# Point variants of a minibinder on a TonB C-terminal domain

The target is a TonB C-terminal domain-containing protein from Flavobacterium. Domains of this family typically help pass energy from the inner membrane to transporters in the outer membrane.

Target sequence: MKKFFTFLVLLVSFAGFSQLGGEDEVYLGGEITNPKFQGGDVTNFHKYVREHFDMSKLEKPGKMVATFTVSETGTIENLRLTEFIGPTSAQEFIKIIKAAPKWEPAKKAGKPYAIKITLPLVFQKG

The binder is a minibinder of 66 residues.

Starting design: SKRKKLKIYLEYNDGKVSAYLYKVLVDEDGEEEEEDEEEVLSADGLNEEFLEDLKYIYKYAQKVNQ

Predicted starting complex, target first:
Amino acid sequence: MKKFFTFLVLLVSFAGFSQLGGEDEVYLGGEITNPKFQGGDVTNFHKYVREHFDMSKLEKPGKMVATFTVSETGTIENLRLTEFIGPTSAQEFIKIIKAAPKWEPAKKAGKPYAIKITLPLVFQKG
Amino acid sequence: SKRKKLKIYLEYNDGKVSAYLYKVLVDEDGEEEEEDEEEVLSADGLNEEFLEDLKYIYKYAQKVNQ
């Protein structure tokens, strides 16, 4: 496989290597497979959260927005809840995340790759 | 004139839960500028004391934002 300019940029001062292989070698160097949760895409994770969420802990209808990293080993890291409905439901959400099974990590060029996910969740009562 | 809002975000990492408080300035064009956040709560896990303190800070922010 032709390596792209990417690897030579660090080892060589070929004056003029201003654009690395990413521009014309996207397919060869850039394919990323999304992480999987329990054999499916992120919608399986939406389903997991909804199935485990104790609705009695929800203070009111609303939206939560979480971001987290699926690590190279499939663990959830750096969870942030940047929008939440209230303290009790936020704690319920974090508890569900803490207990979640591992993901299958994303891959880039066949290697595990840490990727950040944004997860919006809308809750309605009735 | 610019509007000010208090926002809270939660962080959970390596068994630690933290709450951060920060101010957001919203100008007339709707553009938001966030000021530095401050960690205002932390605990070594989800516990009742953290939840009660978070409820207090959450109510405070809601009052300020009215």
């Amino acid at each position: 496989m032709k390596k792209f300019f990417t690897f030579l940029v660090l080892l060589v001062s070929f004056a003029g290597f201003s654009q690395l292989g990413g521009e014309d070698e996207v397919y060869l160097g850039g394919e990323i497979t999304n992480p999987k949760f329990q054999g499916g895409d992120v919608t399986n994770f939406h389903k997991y959260v909804r199935e485990h969420f104790d609705m009695s802990k929800l203070e009111k209808p609303g939206k939560m927005v979480a971001t987290f990293t699926v690590s190279e080993t499939g663990t959830i890291e750096n969870l942030r809840l940047t929008e939440f409905i209230g303290p009790t439901s936020a704690q319920e959400f974090i508890k569900i995340i803490k207990a979640a099974p591992k993901w299958e990590p994303a891959k880039k060029a066949g290697k595990p790759y840490a990727i950040k996910i944004t997860l919006p969740l809308v809750f309605q009562k009735g | 004139s610019k509007r000010k809002k208090l926002k809270i975000y939660l962080e959970y990492n390596d068994g630690k839960v933290s709450a951060y408080l920060y101010k957001v300035l919203v100008d007339e064009d709707g553009e938001e500028e966030e000021e530095d956040e401050e960690e205002v709560l932390s605990a070594d896990g989800l516990n009742e004391e953290f939840l009660e303190d978070l409820k207090y800070i959450y109510k405070y922010a809601q009052k300020v934002n009215q």

Structures and outcomes alike are computed: each judgment of tighter or looser binding is read from modelled complexes, and none is measured.

In the model of the starting design, the binder's first strand lies beside the target strand that holds Leu79 to Thr82. Binder Leu10 and Tyr12 pair through their backbones with target Leu81 and Leu79. The side chain of binder Leu10 reaches target Leu81, Phe84 and Ile94, while binder Tyr9 and Glu11 both meet target Arg80, Glu11 through a salt bridge. Binder Ile8 touches target Phe84, and binder Asn13 bonds with target Asn78.

The second contact surface is the binder's first helix. Its Leu51, Leu54, Lys55 and Tyr58 gather around target Pro87, at the start of a target helix that continues through Gln91, Ile94 and Lys98. Binder Leu46, in the loop before the binder's helix, covers target Gln91, Ile94 and Lys95.

Each variant below is compared with the parent, meaning the best design so far. The first parent is the starting design.

## 1. D53V

Once the D53V variant is adopted, the binder is predicted to bind the target more loosely, and the parent is kept. Asp53 sits on the binder's first helix but has no steady contact with the target, and neither does Val53. The change trades a charged side chain for a greasy one, but the contacts do not explain the loss.

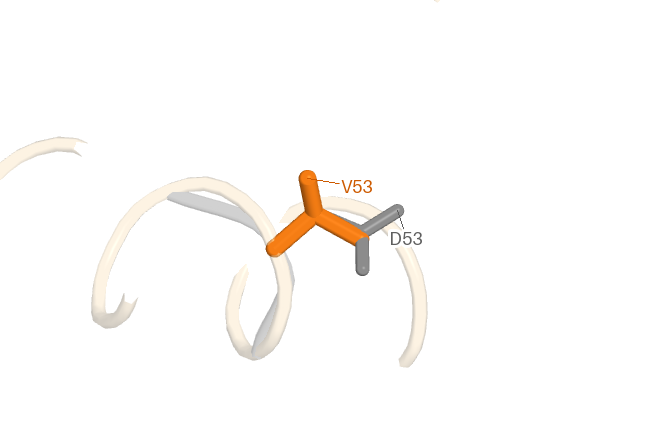
The D53V change, with the old side chain in gray and the new one in orange; no target residue is close enough to be drawn. These views use one predicted model apiece and draw its polar contacts as dashes; the discussion ignores those that don't recur across predictions.

## 2. L51H

L51H, within the binding region of the binder, is predicted to have a neutral influence on binding, so the parent stays. Leu51, on the first helix, lies against target Pro87 and Gln91. His51 keeps both contacts and adds Thr88, with a hydrogen bond, although the whole pose shifts. Histidine's ring can both pack and bond, which may be why it substitutes for leucine without gain or loss.

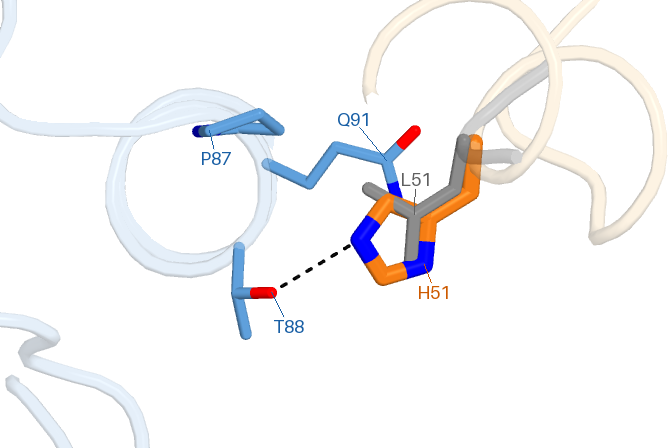
The L51H change beside target Pro87, Thr88 and Gln91.

## 3. L10Y

Swapping in L10Y is expected to leave a much weaker binder of the target, and the parent is retained. Leu10 is on the first strand, its side chain against target Leu81, Phe84 and Ile94. Tyr10 keeps the backbone pairing with target Leu81 and the contact with Ile94, but exchanges Phe84 for Ala90. The larger, partly polar ring probably suits this greasy pocket less well than leucine does.

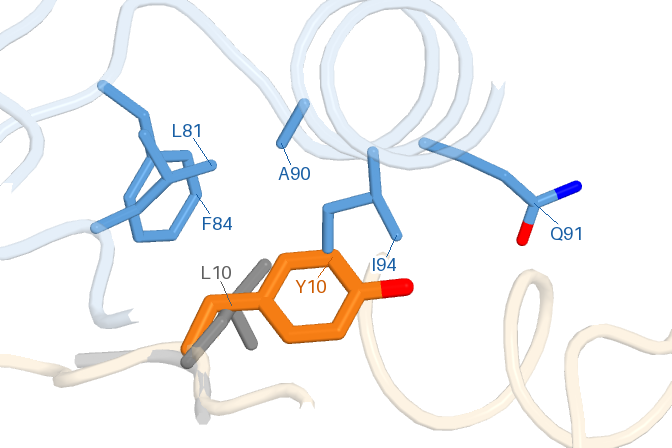
The L10Y change among target Leu81, Phe84, Ala90, Gln91 and Ile94.

## 4. Y58D

When Y58D is applied, contact with the target should weaken, according to the prediction, and the parent remains. Tyr58, on the first helix, rests on target Phe84, Gly86 and Pro87, and its side chain bonds to the backbone of target Ile85. Asp58 still touches Phe84 and Pro87, but Gly86 and the hydrogen bond are gone. Elsewhere, binder Leu46 loses target Lys95. A short, charged side chain likely makes a poor replacement for an aromatic ring on this largely nonpolar patch.

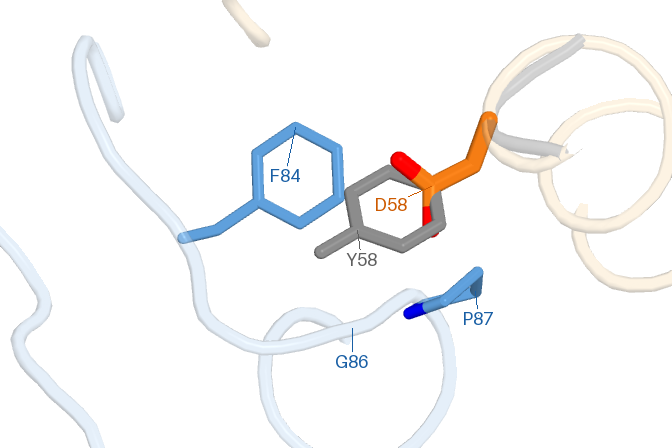
The Y58D change near target Phe84, Gly86 and Pro87, with the old binder laid onto the new pose.

## 5. Y58W

Once the Y58W variant is adopted, the binder is predicted to bind the target as before, and the parent is unchanged. Trp58 sits on the same target residues as Tyr58, namely Phe84, Gly86 and Pro87, and also touches Ile85. What it gives up is tyrosine's hydrogen bond to the Ile85 backbone. The broader aromatic surface plausibly makes up for that lost bond.

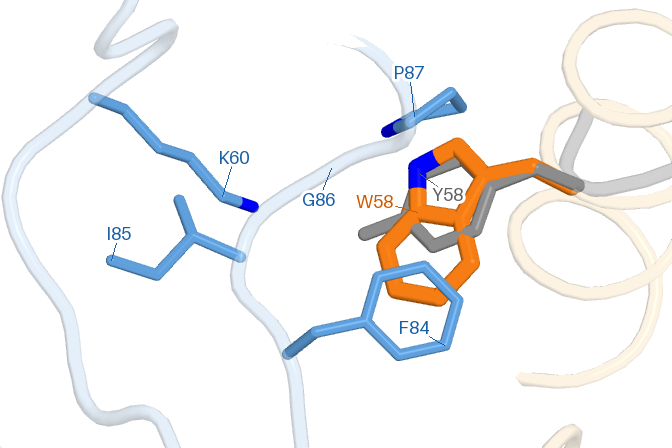
The Y58W change with target Lys60, Phe84, Ile85, Gly86 and Pro87.

## 6. Y12E

Y12E, within the binding region of the binder, is predicted to favor binding to the target, and the variant becomes the new parent. Tyr12, on the first strand, pairs through its backbone with target Leu79 and lays its ring on Leu79, Ile94 and Lys98. Glu12 keeps the pairing and the contacts with Leu79 and Lys98. It gives up Ile94 but forms a salt bridge with Lys98, while neighboring binder Asn13 packs less closely on target Asn78. The likely benefit is charge: a negative side chain now faces a positive one.

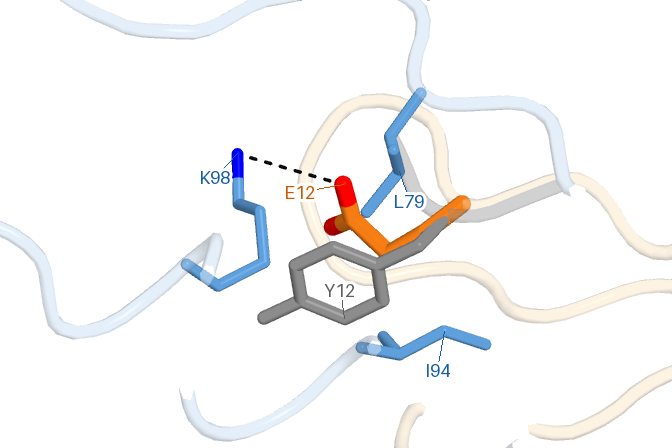
The Y12E change beside target Leu79, Ile94 and Lys98.

## 7. L51K

Swapping in L51K is expected to leave a much weaker binder of the target, so the parent, now carrying Glu12, stays. In it, Leu51 lies on target Pro87 and Gln91. Lys51 holds on to Pro87 alone, and binder Leu46 loses its contact with target Lys95. A charged side chain here probably pays a cost for sitting against proline, with no opposite charge among its contacts to repay it.

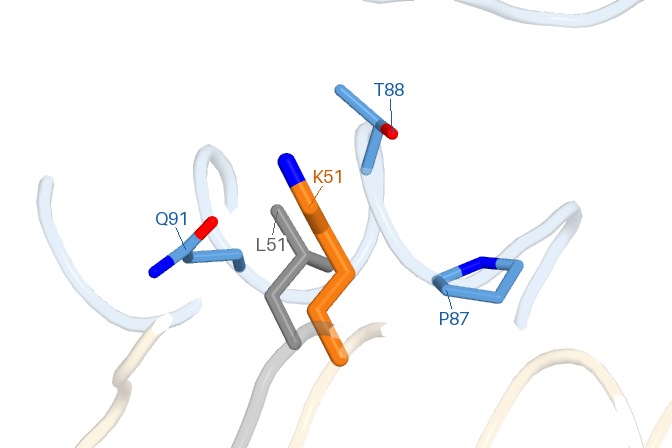
The L51K change near target Pro87, Thr88 and Gln91.

## 8. Y9F

When Y9F is applied, contact with the target should persist unchanged, by prediction, and the parent is kept. Tyr9, on the first strand, lies against target Arg80, and Phe9 does the same. The two side chains differ only by a hydroxyl group, which makes no recorded bond to the target. The aromatic ring therefore seems to supply whatever this position contributes.

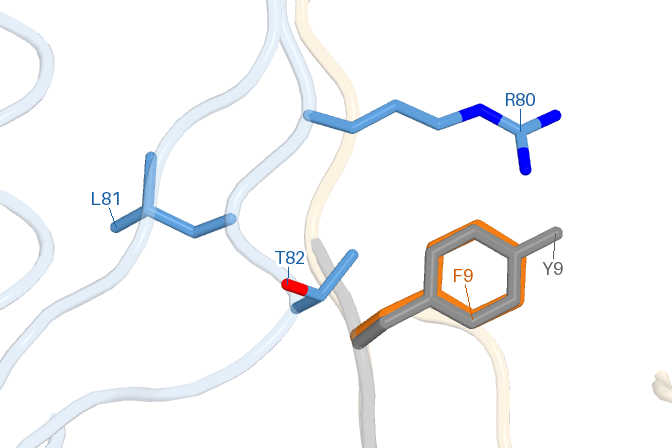
The Y9F change beside target Arg80, Leu81 and Thr82.

## 9. L54R

Once the L54R variant is adopted, the binder is predicted to bind the target far more loosely, and the parent remains. Leu54, on the first helix, packs against target Pro87. With Arg54 the modelling gives no placement reliable enough to read contacts from. A long, charged side chain is probably a poor match for a spot where leucine meets proline.

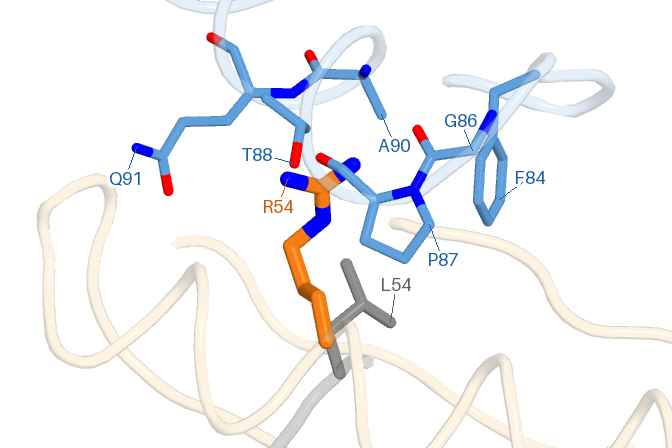
The L54R change around target Phe84, Gly86, Pro87, Thr88, Ala90 and Gln91, with the variant laid onto the earlier design's pose.

## 10. L46F

L46F, within the binding region of the binder, is predicted to favor binding to the target, and it is carried forward alongside Glu12 as the new parent. Leu46, in the loop before the first helix, covers target Gln91, Ile94 and Lys95. Phe46 stays on Gln91 and Ile94, drops Lys95, and now bonds through its own backbone to Gln91. Binder Leu51 in turn loses Gln91 and keeps Pro87. The larger aromatic surface may suit this stretch of the target helix better.

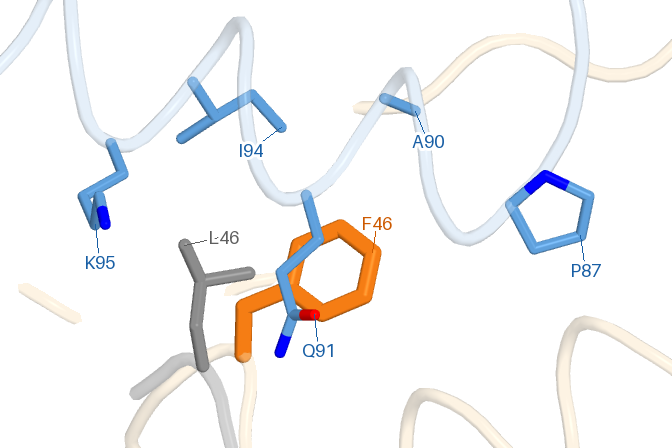
The L46F change with target Pro87, Ala90, Gln91, Ile94 and Lys95.

## 11. L10S

Swapping in L10S is expected to leave a much weaker binder of the target, and the parent is retained. Leu10 still fills the space between target Leu81, Phe84 and Ile94. With Ser10, no dependable pose emerges, so there are no new contacts to compare. Serine is small and polar, and probably leaves this greasy pocket underfilled.

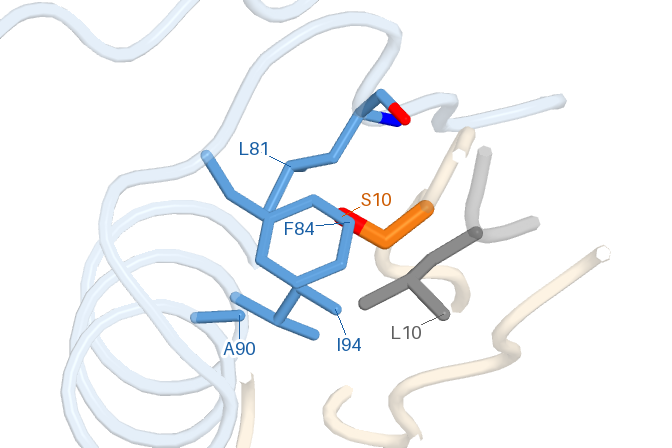
The L10S change near target Leu81, Phe84, Ala90 and Ile94, with the variant laid onto the earlier design's pose.

## 12. L54Y

When L54Y is applied, contact with the target should weaken greatly, according to the prediction, and the parent stays. Leu54 meets target Pro87; for Tyr54 the model again offers no placement to trust. Tyrosine is bulkier than leucine and carries a polar hydroxyl, and either feature could be at odds with this site.

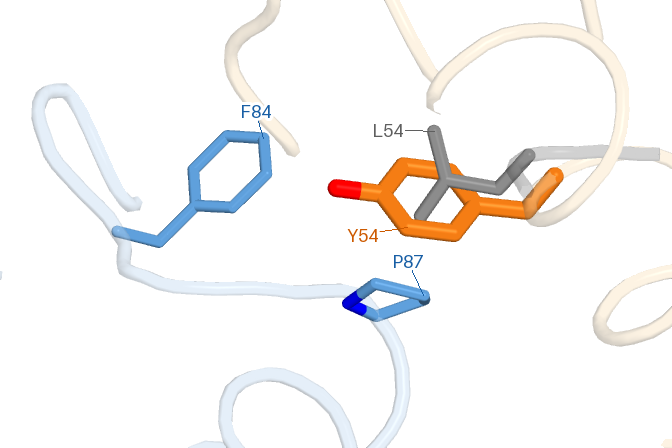
The L54Y change beside target Phe84 and Pro87.

## 13. L54Q

Once the L54Q variant is adopted, the binder is predicted to bind the target far more loosely, so the parent is unchanged. Gln54 still touches target Pro87, as Leu54 does. Other contacts even appear: binder Tyr9 with target Thr82, Glu12 with Ile94, and a salt bridge from Glu37 to Arg80. Against these, Phe46 loses its backbone bond to Gln91. Glutamine is close to leucine in size, so its polarity is the likelier problem.

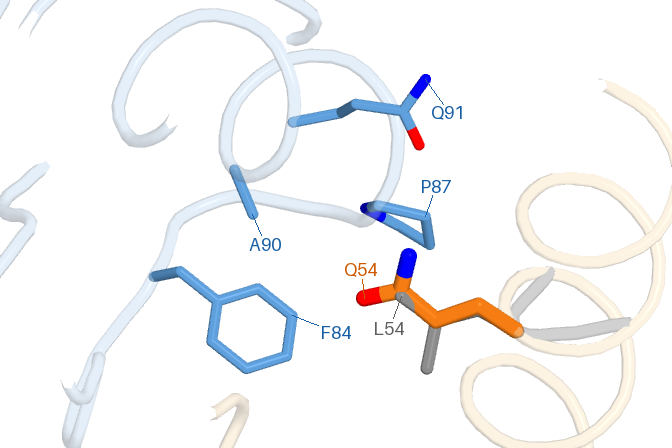
The L54Q change near target Phe84, Pro87, Ala90 and Gln91, with the old binder laid onto the new pose.

## 14. L10W

L10W, within the binding region of the binder, is predicted to disfavor binding strongly, and the parent is kept. Leu10 touches target Leu81, Phe84 and Ile94, whereas the model with Trp10 settles on no reliable pose. Tryptophan is nonpolar enough for such surroundings, so its bulk is the more probable obstacle.

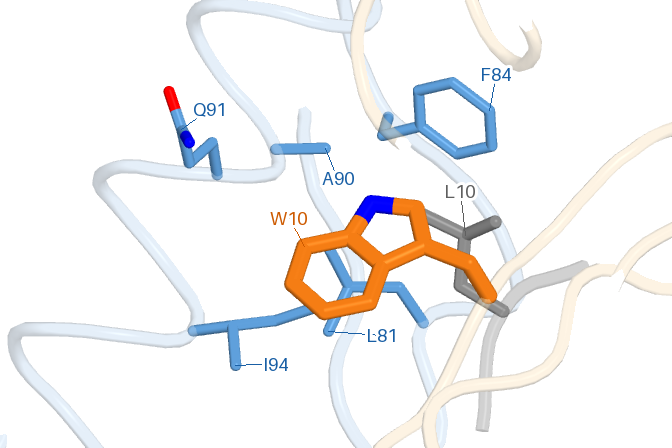
The L10W change among target Leu81, Phe84, Ala90, Gln91 and Ile94, with the variant laid onto the earlier design's pose.

## 15. E11L

Swapping in E11L is expected to leave an equally good binder of the target, and the parent remains. Glu11, on the first strand, forms a salt bridge with target Arg80. Leu11 cannot, and packs on target Asn78 instead, while binder Glu12 picks up a contact with Ile94. These new contacts may offset the lost charge pairing.

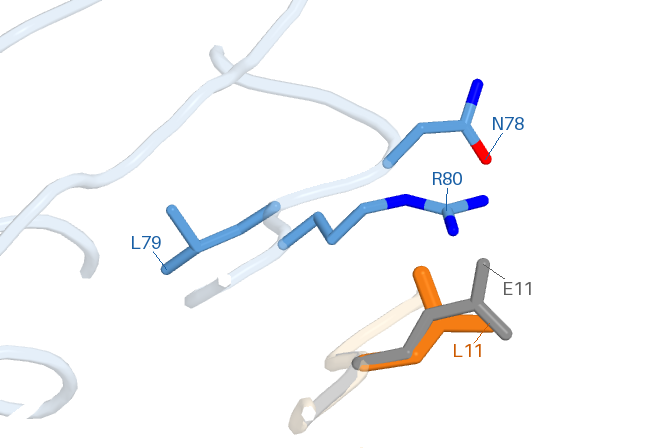
The E11L change beside target Asn78, Leu79 and Arg80.

## 16. L51N

When L51N is applied, contact with the target should weaken greatly, by prediction, and the parent stands. Leu51 packs on target Pro87; Asn51 leaves it and hydrogen-bonds to Gln91. The pose shifts as well: Glu12 gains Ile94 and binder Ile57 gains target Phe7, but Phe46 loses its backbone bond to Gln91. A short, polar side chain probably cannot replace leucine's greasy contact with proline.

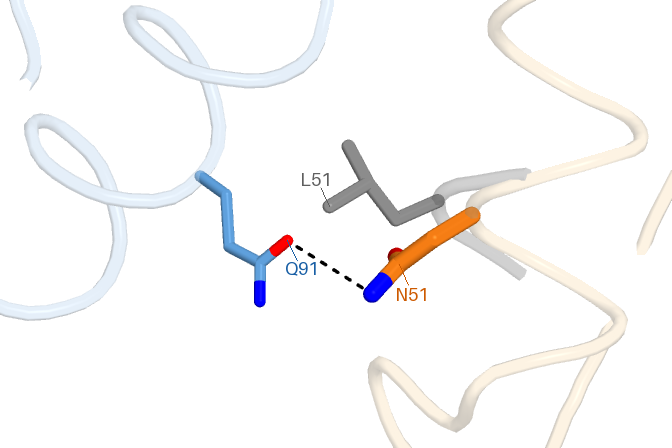
The L51N change near target Gln91, with the old binder laid onto the new pose.

## The final design

The best design carries two changes from the start, Y12E and L46F, and is predicted to bind far better than the starting design.

Final design: SKRKKLKIYLEENDGKVSAYLYKVLVDEDGEEEEEDEEEVLSADGFNEEFLEDLKYIYKYAQKVNQ

Its modelled interface is confident. Glu12 keeps its salt bridge with target Lys98, Phe46 lies on Gln91 and Ile94, and Leu10, Leu54 and Tyr58 hold their original places.

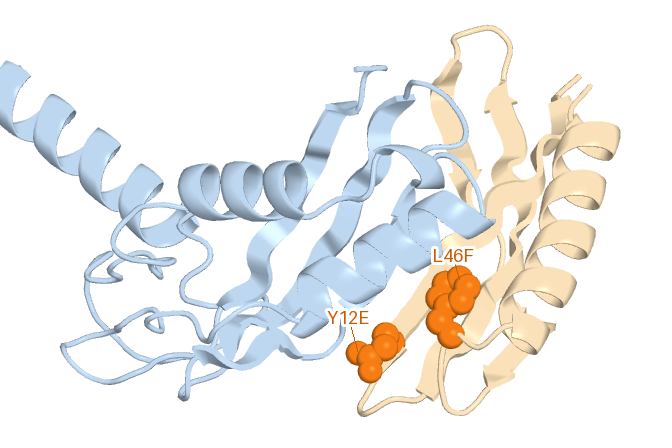
The whole final complex, with the target in pale blue, the binder in pale orange, and the side chains that differ from the start as orange spheres.

## What this target wants from a binder

The predictions favor a leucine at binder position 10, against target Leu81, Phe84 and Ile94: tyrosine, tryptophan and serine all fare much worse, so both larger and smaller side chains are best avoided. They also favor leucine at position 54, against target Pro87, where arginine, tyrosine and glutamine all cost heavily.

Position 51, also near Pro87, is a little more forgiving. Histidine matches leucine there, though it was tried only in the starting design, while lysine and asparagine do badly. Position 58 calls for an aromatic ring over target Phe84 to Pro87; tyrosine and tryptophan serve equally, and aspartate does not.

Near target Lys98, a negative side chain at position 12 is favored over tyrosine, and near Gln91 and Ile94, phenylalanine at position 46 is favored over leucine. Positions 9 and 11 tolerate the one change tried at each, so neither tyrosine's hydroxyl nor the salt bridge to Arg80 appears essential. Position 53 is a caution: valine is disfavored there even though the residue has no steady contact with the target.